# Nanobody variants against an Actinomycetes tetratricopeptide repeat protein

The target is a tetratricopeptide repeat protein from Actinomycetes.

Target sequence: MSEDPRERARGLLEETGVVPPVAAREVKKVKRWLLPLARDGDVEAQILLGAIELEIEGKPKAARGWFESAAQQGDAAAKRSLGHLYANGLGVRQNLAKAAALFREAAADADPFAMFNLAALNDRADGAYATFEETLRLLEGAAVAGIPVAMSKLGDMLARVDRDDEAVEWYLKAAELGHVGAMLALGCWARDGIIGSPDNVQAVRWFLGMVQAGDNEGIQCAFKLARVMSATDVREAARLAGRPDLGEALLESTRARRPEPRP

Starting nanobody, numbered sequentially rather than by an antibody scheme: EVQLVESGGGLVQPGRSLTLSCAASGFISRFLFIGWYRQAPGKQRELVAAINGDRPNYADSVKGRFTISRDNAKNSIYLQMNSLRPEDTALYYCAAARRIFLYYLYWGQGTQVTVSS

Structure prediction before any mutation:
Amino acid sequence: MSEDPRERARGLLEETGVVPPVAAREVKKVKRWLLPLARDGDVEAQILLGAIELEIEGKPKAARGWFESAAQQGDAAAKRSLGHLYANGLGVRQNLAKAAALFREAAADADPFAMFNLAALNDRADGAYATFEETLRLLEGAAVAGIPVAMSKLGDMLARVDRDDEAVEWYLKAAELGHVGAMLALGCWARDGIIGSPDNVQAVRWFLGMVQAGDNEGIQCAFKLARVMSATDVREAARLAGRPDLGEALLESTRARRPEPRP
Amino acid sequence: EVQLVESGGGLVQPGRSLTLSCAASGFISRFLFIGWYRQAPGKQRELVAAINGDRPNYADSVKGRFTISRDNAKNSIYLQMNSLRPEDTALYYCAAARRIFLYYLYWGQGTQVTVSS
């Protein structure tokens, strides 16, 4: 139906990393269609060409040229993409200061993904590019945008300044999206009573959630607690995690070590 | 070309409600991210509500008062604003992005909301 080369390019990029690669012939066809639009200054076409060259063809030097053209037209996503190239030395010599400047420009234009990138770059650079308070604001913007790693990092920073109730709210949101680091934080906090009293049921619930999200460290943490919990509490934790199978496995693995039921 | 057009802004008294709408020229079912931003005079633009996937998130300043939603059949994004305050006065923008956020974020032109007693 639509012959729009930008829509075709969006499709190719959305399939990258999820399905077998599309034939190189199809990629070349789409690039050939986009090229006149990009040369005429169509910002989206420039960004799409750069993205194809970077992500599909592995040609970061070529991609940089298109991102530069789009960034010169003021586009925040292009500035963020160009910053990514500088931050990682892709198609250009690595330059963290230039990456930070580009991310800051995009973040000032309300790009929440650039807000996250600047915060992450700042952490990588031991605070060279943003203050703690600025980093909090950047992570808040990224967290509202639904970036799970930003939610978890925001929780970490809030915890550092004793804003624990706010930190828990963000950890919960990140954990609901499958972020393992947030589940670990919630599990440890429940175990240690950081908010309220220690709660081994909630702790094991979160540690088992880590396993469901693909991280096997959670089973070790759950195992340690299950040894001192009743069978009823282990089953409740597993039910809350949606993994009753793991609850039964924990009970079997810890049977000789758990407290005897009271009469 | 994907275009987003906001409407529903206006002058309202504090405590009243207003619904903002954002009409999309493309299929919004293809967007992973949709959001409402606002920019008050002299302030940075801020994201006040967003849906990423199926999950809405809100800035603390509007939590409990604003509700973001989308209607894929109508290709429309909404912001229900209740209990409006003078500090909610701003130019409101909708924004959207496909699954791969690295590559492009689409923006509307904005609609003004003024809350004045």

All structures and binding outcomes here are computational predictions, and none has been measured.

## 1. Arg98 to Tyr

Changing binder Arg98 to Tyr in CDR3 gives a design inferior by the score to the start, which remains the running best. The arginine forms salt bridges with target Glu7 and Glu14, despite lying against the like-charged target Arg10. The variant cannot be placed reliably, plausibly because a neutral ring cannot pair with the two carboxylates as arginine does.

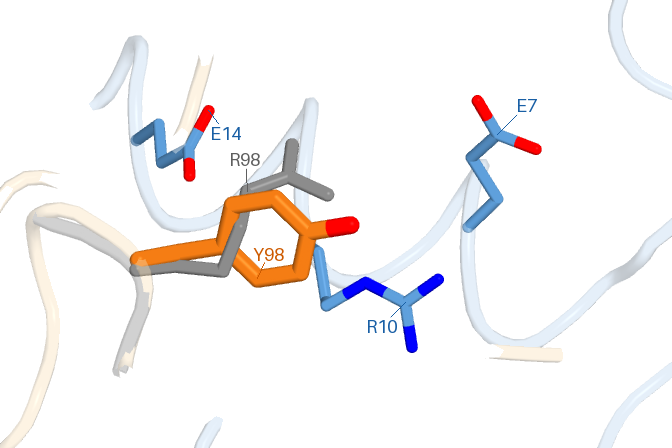
Binder Arg98 to Tyr, with the old side chain gray, the new one orange, and target Glu7, Arg10 and Glu14 blue. Each close-up shows one of several predicted models, with close polar atoms joined by dashes; the discussion ignores those that don't recur across predictions.

## 2. Tyr104 to Arg

The CDR3 edit Tyr104 to Arg is superior by the score and is carried forward. The tyrosine rests against target Glu44 and Ile47, whereas the arginine reaches target Ala77 and forms a salt bridge with target Asp75. This charge pair is a likely source of the gain. Elsewhere, binder Asn57 acquires a hydrogen bond to target Lys173, and binder Tyr103 loses one to target Glu55.

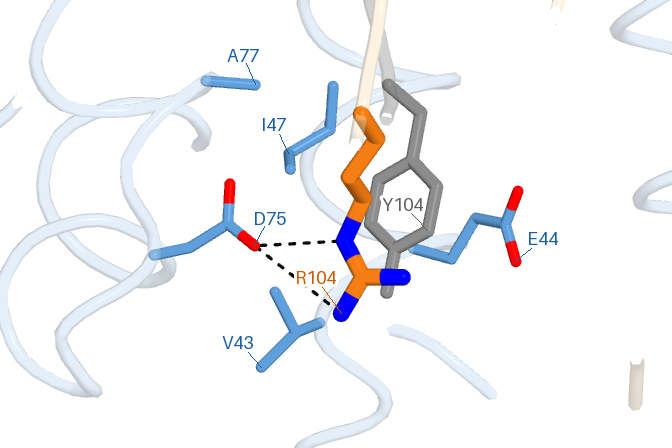
Binder Tyr104 to Arg, with target Glu44, Ile47, Asp75 and Ala77.

## 3. Leu102 to Glu

With Leu102 to Glu in CDR3, the binder is far inferior to the running best by the score. The leucine only grazes target Ala51 and Arg80, so lost contacts hardly explain the result, and the variant has no dependable pose. One possibility is that a carboxylate is costly to withdraw from water here, even with an arginine nearby.

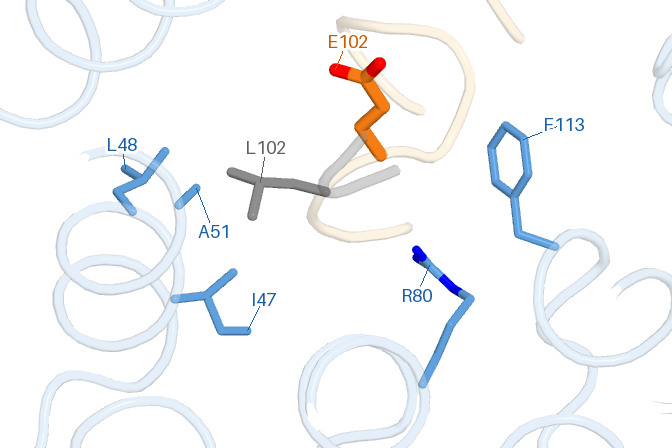
Binder Leu102 to Glu, with target Ile47, Leu48, Ala51, Arg80 and Phe113.

## 4. Arg99 to Ser

This trial changes binder Arg99 to Ser in CDR3 and is markedly inferior by the score, so the arginine stays. It lies against target Glu14 without a modelled salt bridge, while the placement of the serine variant is uncertain. A long, positive side chain may suit this acidic spot through both reach and general attraction, neither of which serine offers.

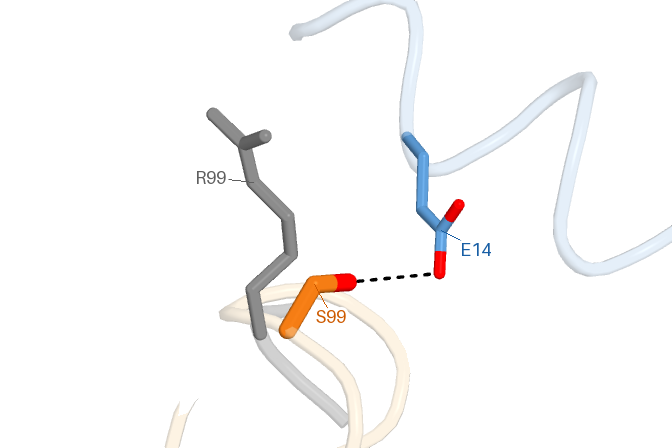
Binder Arg99 to Ser, with target Glu14.

## 5. Leu102 to Asp

By the score, the CDR3 edit Leu102 to Asp is far inferior, and the running best stands. The leucine's light touch on target Ala51 and Arg80 again explains little, and no trustworthy pose emerges. Since acids of both lengths fare poorly, the negative charge or the loss of hydrophobic character seems a likelier cause than length.

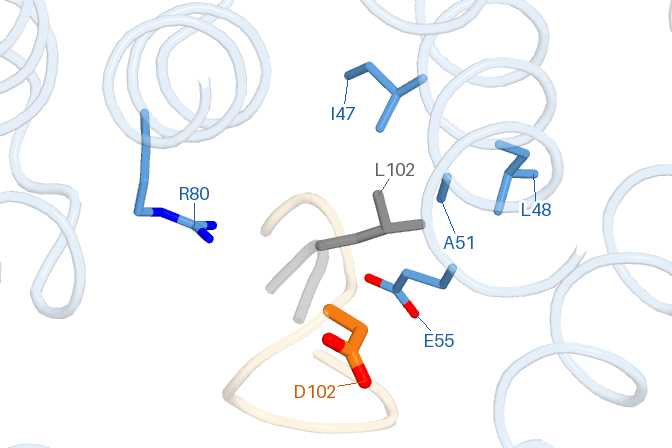
Binder Leu102 to Asp, with target Ile47, Leu48, Ala51, Glu55 and Arg80.

## 6. Asp54 to Gly, Phe101 to Ile and Tyr103 to Phe

Asp54 to Gly in CDR2, together with Phe101 to Ile and Tyr103 to Phe in CDR3, gives a binder that is superior by the score. All three edits pass into the running best.

Binder position 54 has no persistent target contact before or after. Binder Ile101 keeps its predecessor's packing against target Glu55 but loses the backbone hydrogen bond to target Arg80. Binder Phe103 now makes such a bond, and it touches target Pro112 as well as Phe113, which the tyrosine already met. A less polar ring may suit that nonpolar patch, but the gain cannot be assigned to any one edit.

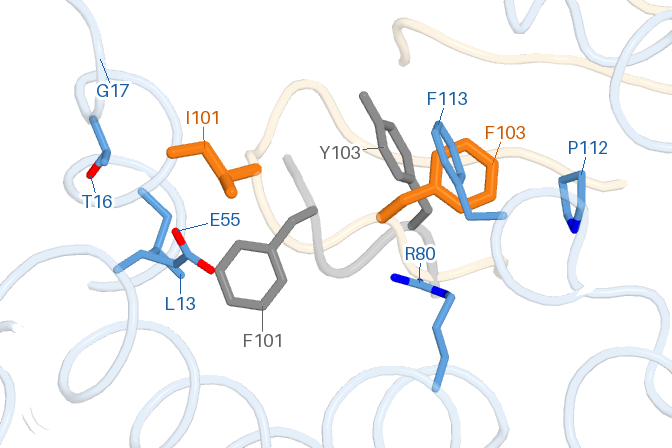
Binder Tyr103 to Phe and Phe101 to Ile, with target residues including Glu55, Arg80, Pro112 and Phe113.

## 7. Phe103 to Gly

Binder Phe103 to Gly, in CDR3, proves far inferior by the score and is dropped. The backbone hydrogen bond to target Arg80 survives, but packing against target Pro112 and Phe113 disappears, and binder Ile101 leaves target Glu55. The lost contacts need not be the cause: glycine also frees the backbone, which at this position may unsettle the loop.

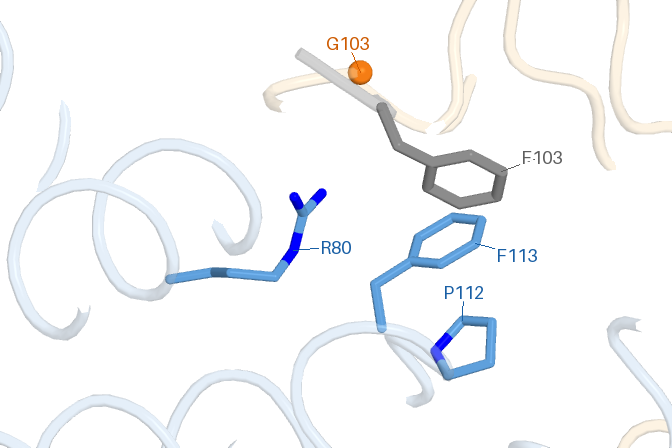
Binder Phe103 to Gly, with target Arg80, Pro112 and Phe113.

## 8. Ala50 to Pro

In CDR2, Ala50 to Pro leaves the binder greatly inferior to the running best by the score. The alanine makes only glancing contact with target Val144 and Ala145, and the variant has no reliably predicted position. Proline restricts the backbone and removes its amide hydrogen, so it may distort the strand that supports neighbouring contact residues.

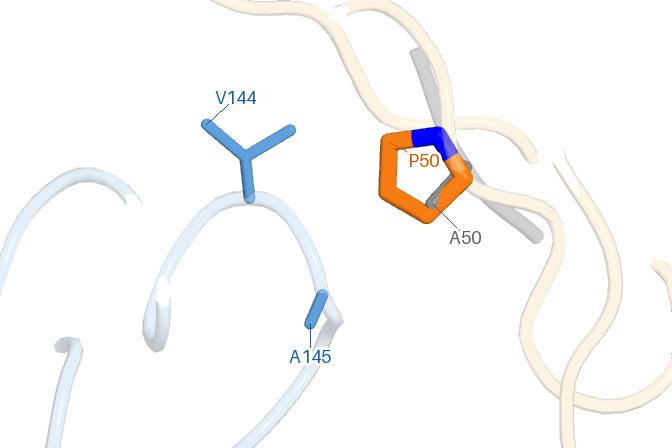
Binder Ala50 to Pro, with the variant laid onto the earlier design's pose beside target Val144 and Ala145.

## 9. Arg98 to Asn

The design carrying Arg98 to Asn in CDR3 is inferior by the score, by a wide margin, and is set aside. The salt bridges to target Glu7 and Glu14 vanish, leaving an asparagine that merely brushes target Arg10. Binder Arg45 also loses contact with target Ala110. Together with the tyrosine result, this suggests that the site needs a positive charge on a long side chain.

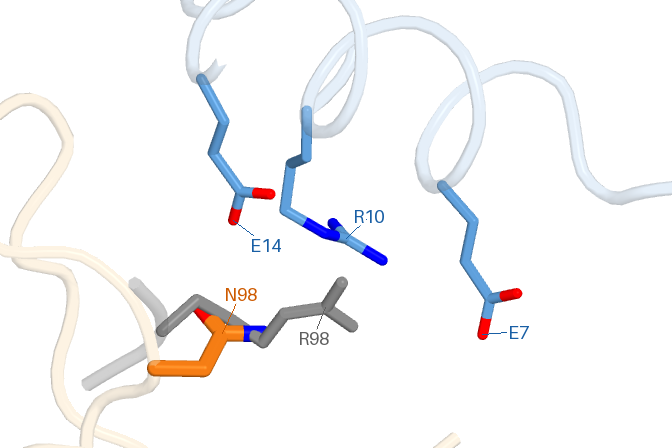
Binder Arg98 to Asn, with target Glu7, Arg10 and Glu14.

## 10. Phe103 to Ser

Changing binder Phe103 to Ser leaves the score about level, and the running best keeps the phenylalanine. Like glycine, serine retains the backbone hydrogen bond to target Arg80 and gives up target Pro112 and Phe113. Here, however, binder Leu102 gains contacts with target Phe67 and Ser81, and binder Arg104 with target Glu44. The ring thus appears dispensable, perhaps because neighbours compensate or because serine leaves the loop less flexible than glycine does.

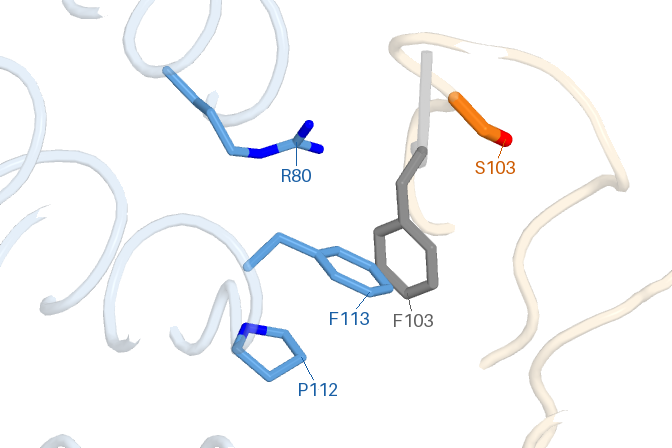
Binder Phe103 to Ser, with target Arg80, Pro112 and Phe113.

## 11. Ile101 to Leu, Phe103 to Arg and Leu105 to Ile

The CDR3 edits Ile101 to Leu, Phe103 to Arg and Leu105 to Ile are jointly far inferior by the score, and none is kept. Binder Leu101 trades packing against target Glu55 for a backbone hydrogen bond to target Arg80. Binder Arg103 keeps its own backbone bond to that residue but shifts from target Pro112 and Phe113 to Leu13 and Glu14. Binder Ile105 settles against target Asp111, Pro112 and Phe113, whereas the leucine only skimmed target Ala110 and Pro112.

In the binder framework, Trp107 loses contact with target Ala110, and Asp60 with target Glu140. With contacts both gained and lost, neither the cause nor the responsible edit is evident.

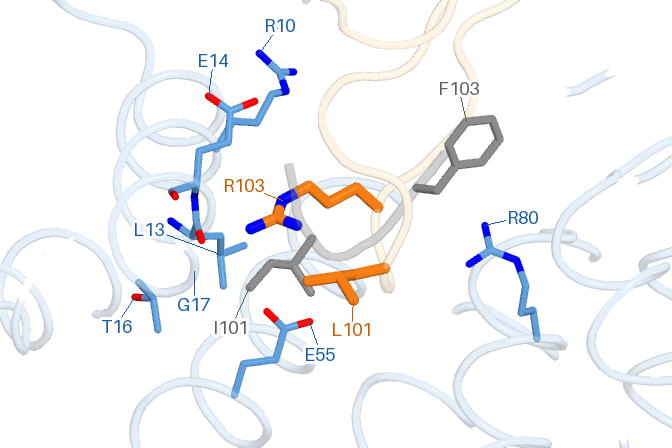
Binder Phe103 to Arg and Ile101 to Leu, with target residues including Leu13, Glu14, Glu55 and Arg80.

## 12. Asn57 to Ile

Asn57 to Ile, in the binder's CDR2, is sharply inferior by the score and is not retained. The asparagine sits against target Val144, while the variant yields no credible arrangement of the complex. Although valine is a hydrophobic neighbour, target Lys173 is also close, and a branched, nonpolar side chain may fit this partly polar site poorly.

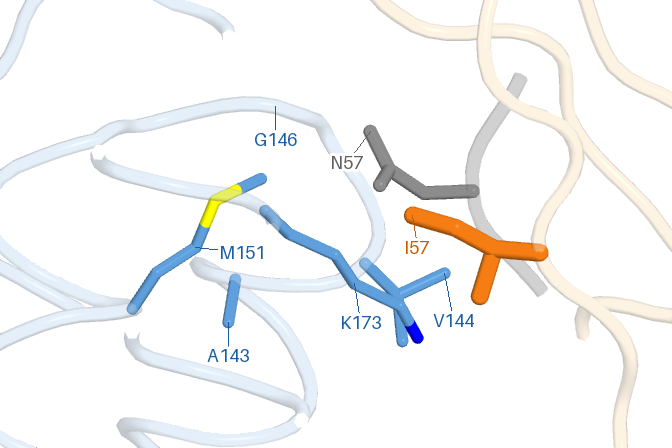
Binder Asn57 to Ile, with target Ala143, Val144, Gly146, Met151 and Lys173.

## 13. Ile101 to Gly

With Ile101 to Gly in CDR3, the binder is far superior by the score and becomes the running best. Packing against target Glu55 gives way to a hydrogen bond from the glycine backbone to target Arg80, while binder Phe103 loses its bond to that residue. Binder Ile100 gains contact with target Pro112, and binder Asn52 a hydrogen bond to the backbone of target Gly146. The small, flexible glycine probably lets the loop adopt a shape that seats its neighbours better.

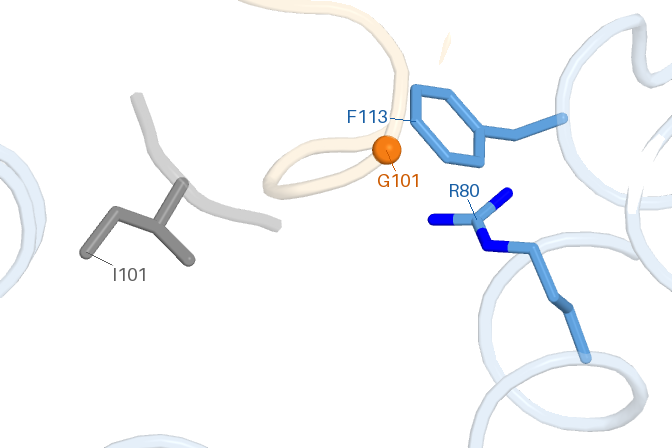
Binder Ile101 to Gly, with the old binder laid onto the new pose beside target Arg80 and Phe113.

## 14. Arg55 to Glu

The CDR2 edit Arg55 to Glu is roughly equivalent by the score, so the running best is unchanged. The arginine forms a salt bridge with target Glu176, whereas the glutamate finds no lasting partner. Tolerance of a charge reversal suggests that this bridge adds little to predicted binding, as is common for pairs exposed to water.

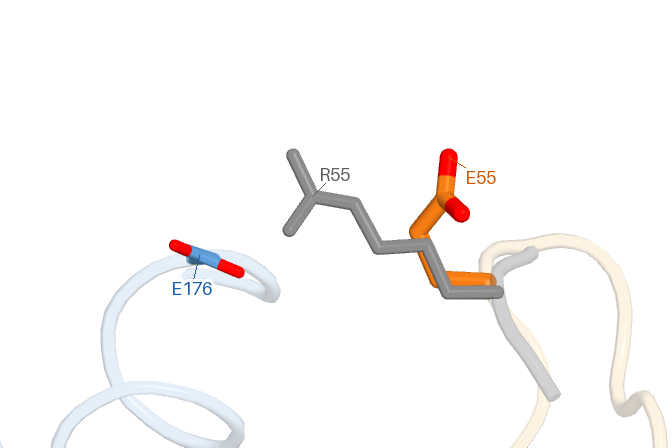
Binder Arg55 to Glu, with target Glu176.

## 15. Arg104 to Tyr

Returning binder Arg104 to Tyr gives a design far inferior by the score, and the arginine remains. In the running best it lies along target Val43 and Ile47 and forms salt bridges with target Glu44 and Asp75. The variant's pose is uncertain, but tyrosine cannot supply those charge pairs. This agrees with trial 2 and supports a preference for positive charge here.

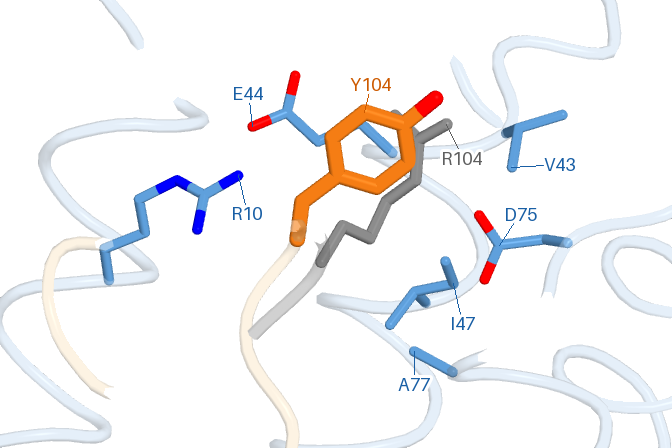
Binder Arg104 to Tyr, with target residues including Val43, Glu44, Ile47 and Asp75.

## 16. Asn57 to Ser

By the score, binder Asn57 to Ser is inferior to the running best. Serine preserves the contact with target Val144 but lacks the hydrogen bond that the asparagine now makes to target Lys173, presumably because it is too short. Binder Arg55 also loses its packing against target Glu176. The penalty is milder than that of isoleucine, consistent with a preference for polarity, although the two trials start from different designs.

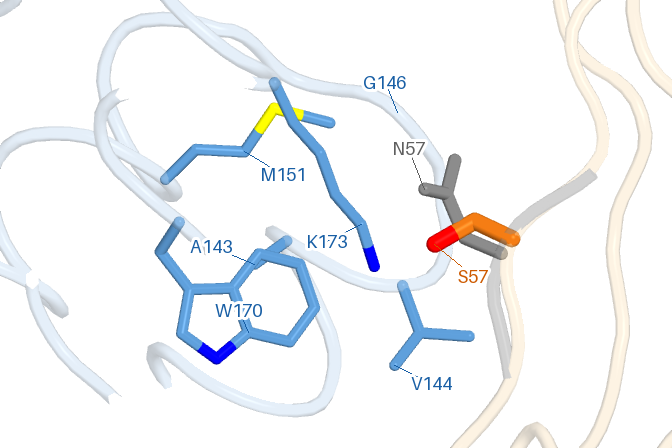
Binder Asn57 to Ser, with target residues including Val144, Trp170 and Lys173.

## Overall best design

The design from trial 13 is the overall best, far superior to the start by the score and with a confidently predicted interface. Its net edits are Asp54 to Gly, Phe101 to Gly, Tyr103 to Phe and Tyr104 to Arg.

Final sequence: EVQLVESGGGLVQPGRSLTLSCAASGFISRFLFIGWYRQAPGKQRELVAAINGGRPNYADSVKGRFTISRDNAKNSIYLQMNSLRPEDTALYYCAAARRIGLFRLYWGQGTQVTVSS

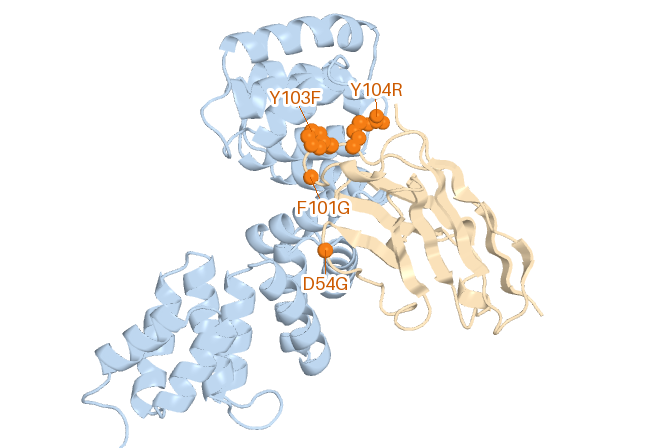
The whole final complex, with the target pale blue, the binder pale orange and the side chains that differ from the start as orange spheres.

## What the target wants from a binder

The predictions favor a CDR3 that brings long, positive side chains to the target's acidic patches: binder Arg98 to target Glu7 and Glu14, binder Arg99 beside target Glu14, and binder Arg104 to target Glu44 and Asp75. Within that loop they favor glycine at 101, with its backbone bonded to target Arg80, and retention of leucine at 102. Binder Ile100 covers target Pro112, Phe113, Ala145 and Ile147, though no trial varies it. Binder Phe103 finally rests against target Arg10, Leu13, Glu14 and Leu48, but serine serves about equally well in an earlier design.

In CDR2, the predictions favor alanine at 50 and asparagine at 57, which can both touch target Val144 and reach target Lys173. The charge at binder position 55 matters little. Binder Phe33, Tyr37, Arg45, Leu47, Asn52 and Trp107 add modelled contacts around target Ala110, Val144 and Ala145, whose individual importance is untested.

The binder edits that the predictions disfavor are neutral replacements for the CDR3 arginines, acids at 102, glycine at 103, proline at 50, isoleucine or serine at 57, and the combination of Leu101, Arg103 and Ile105.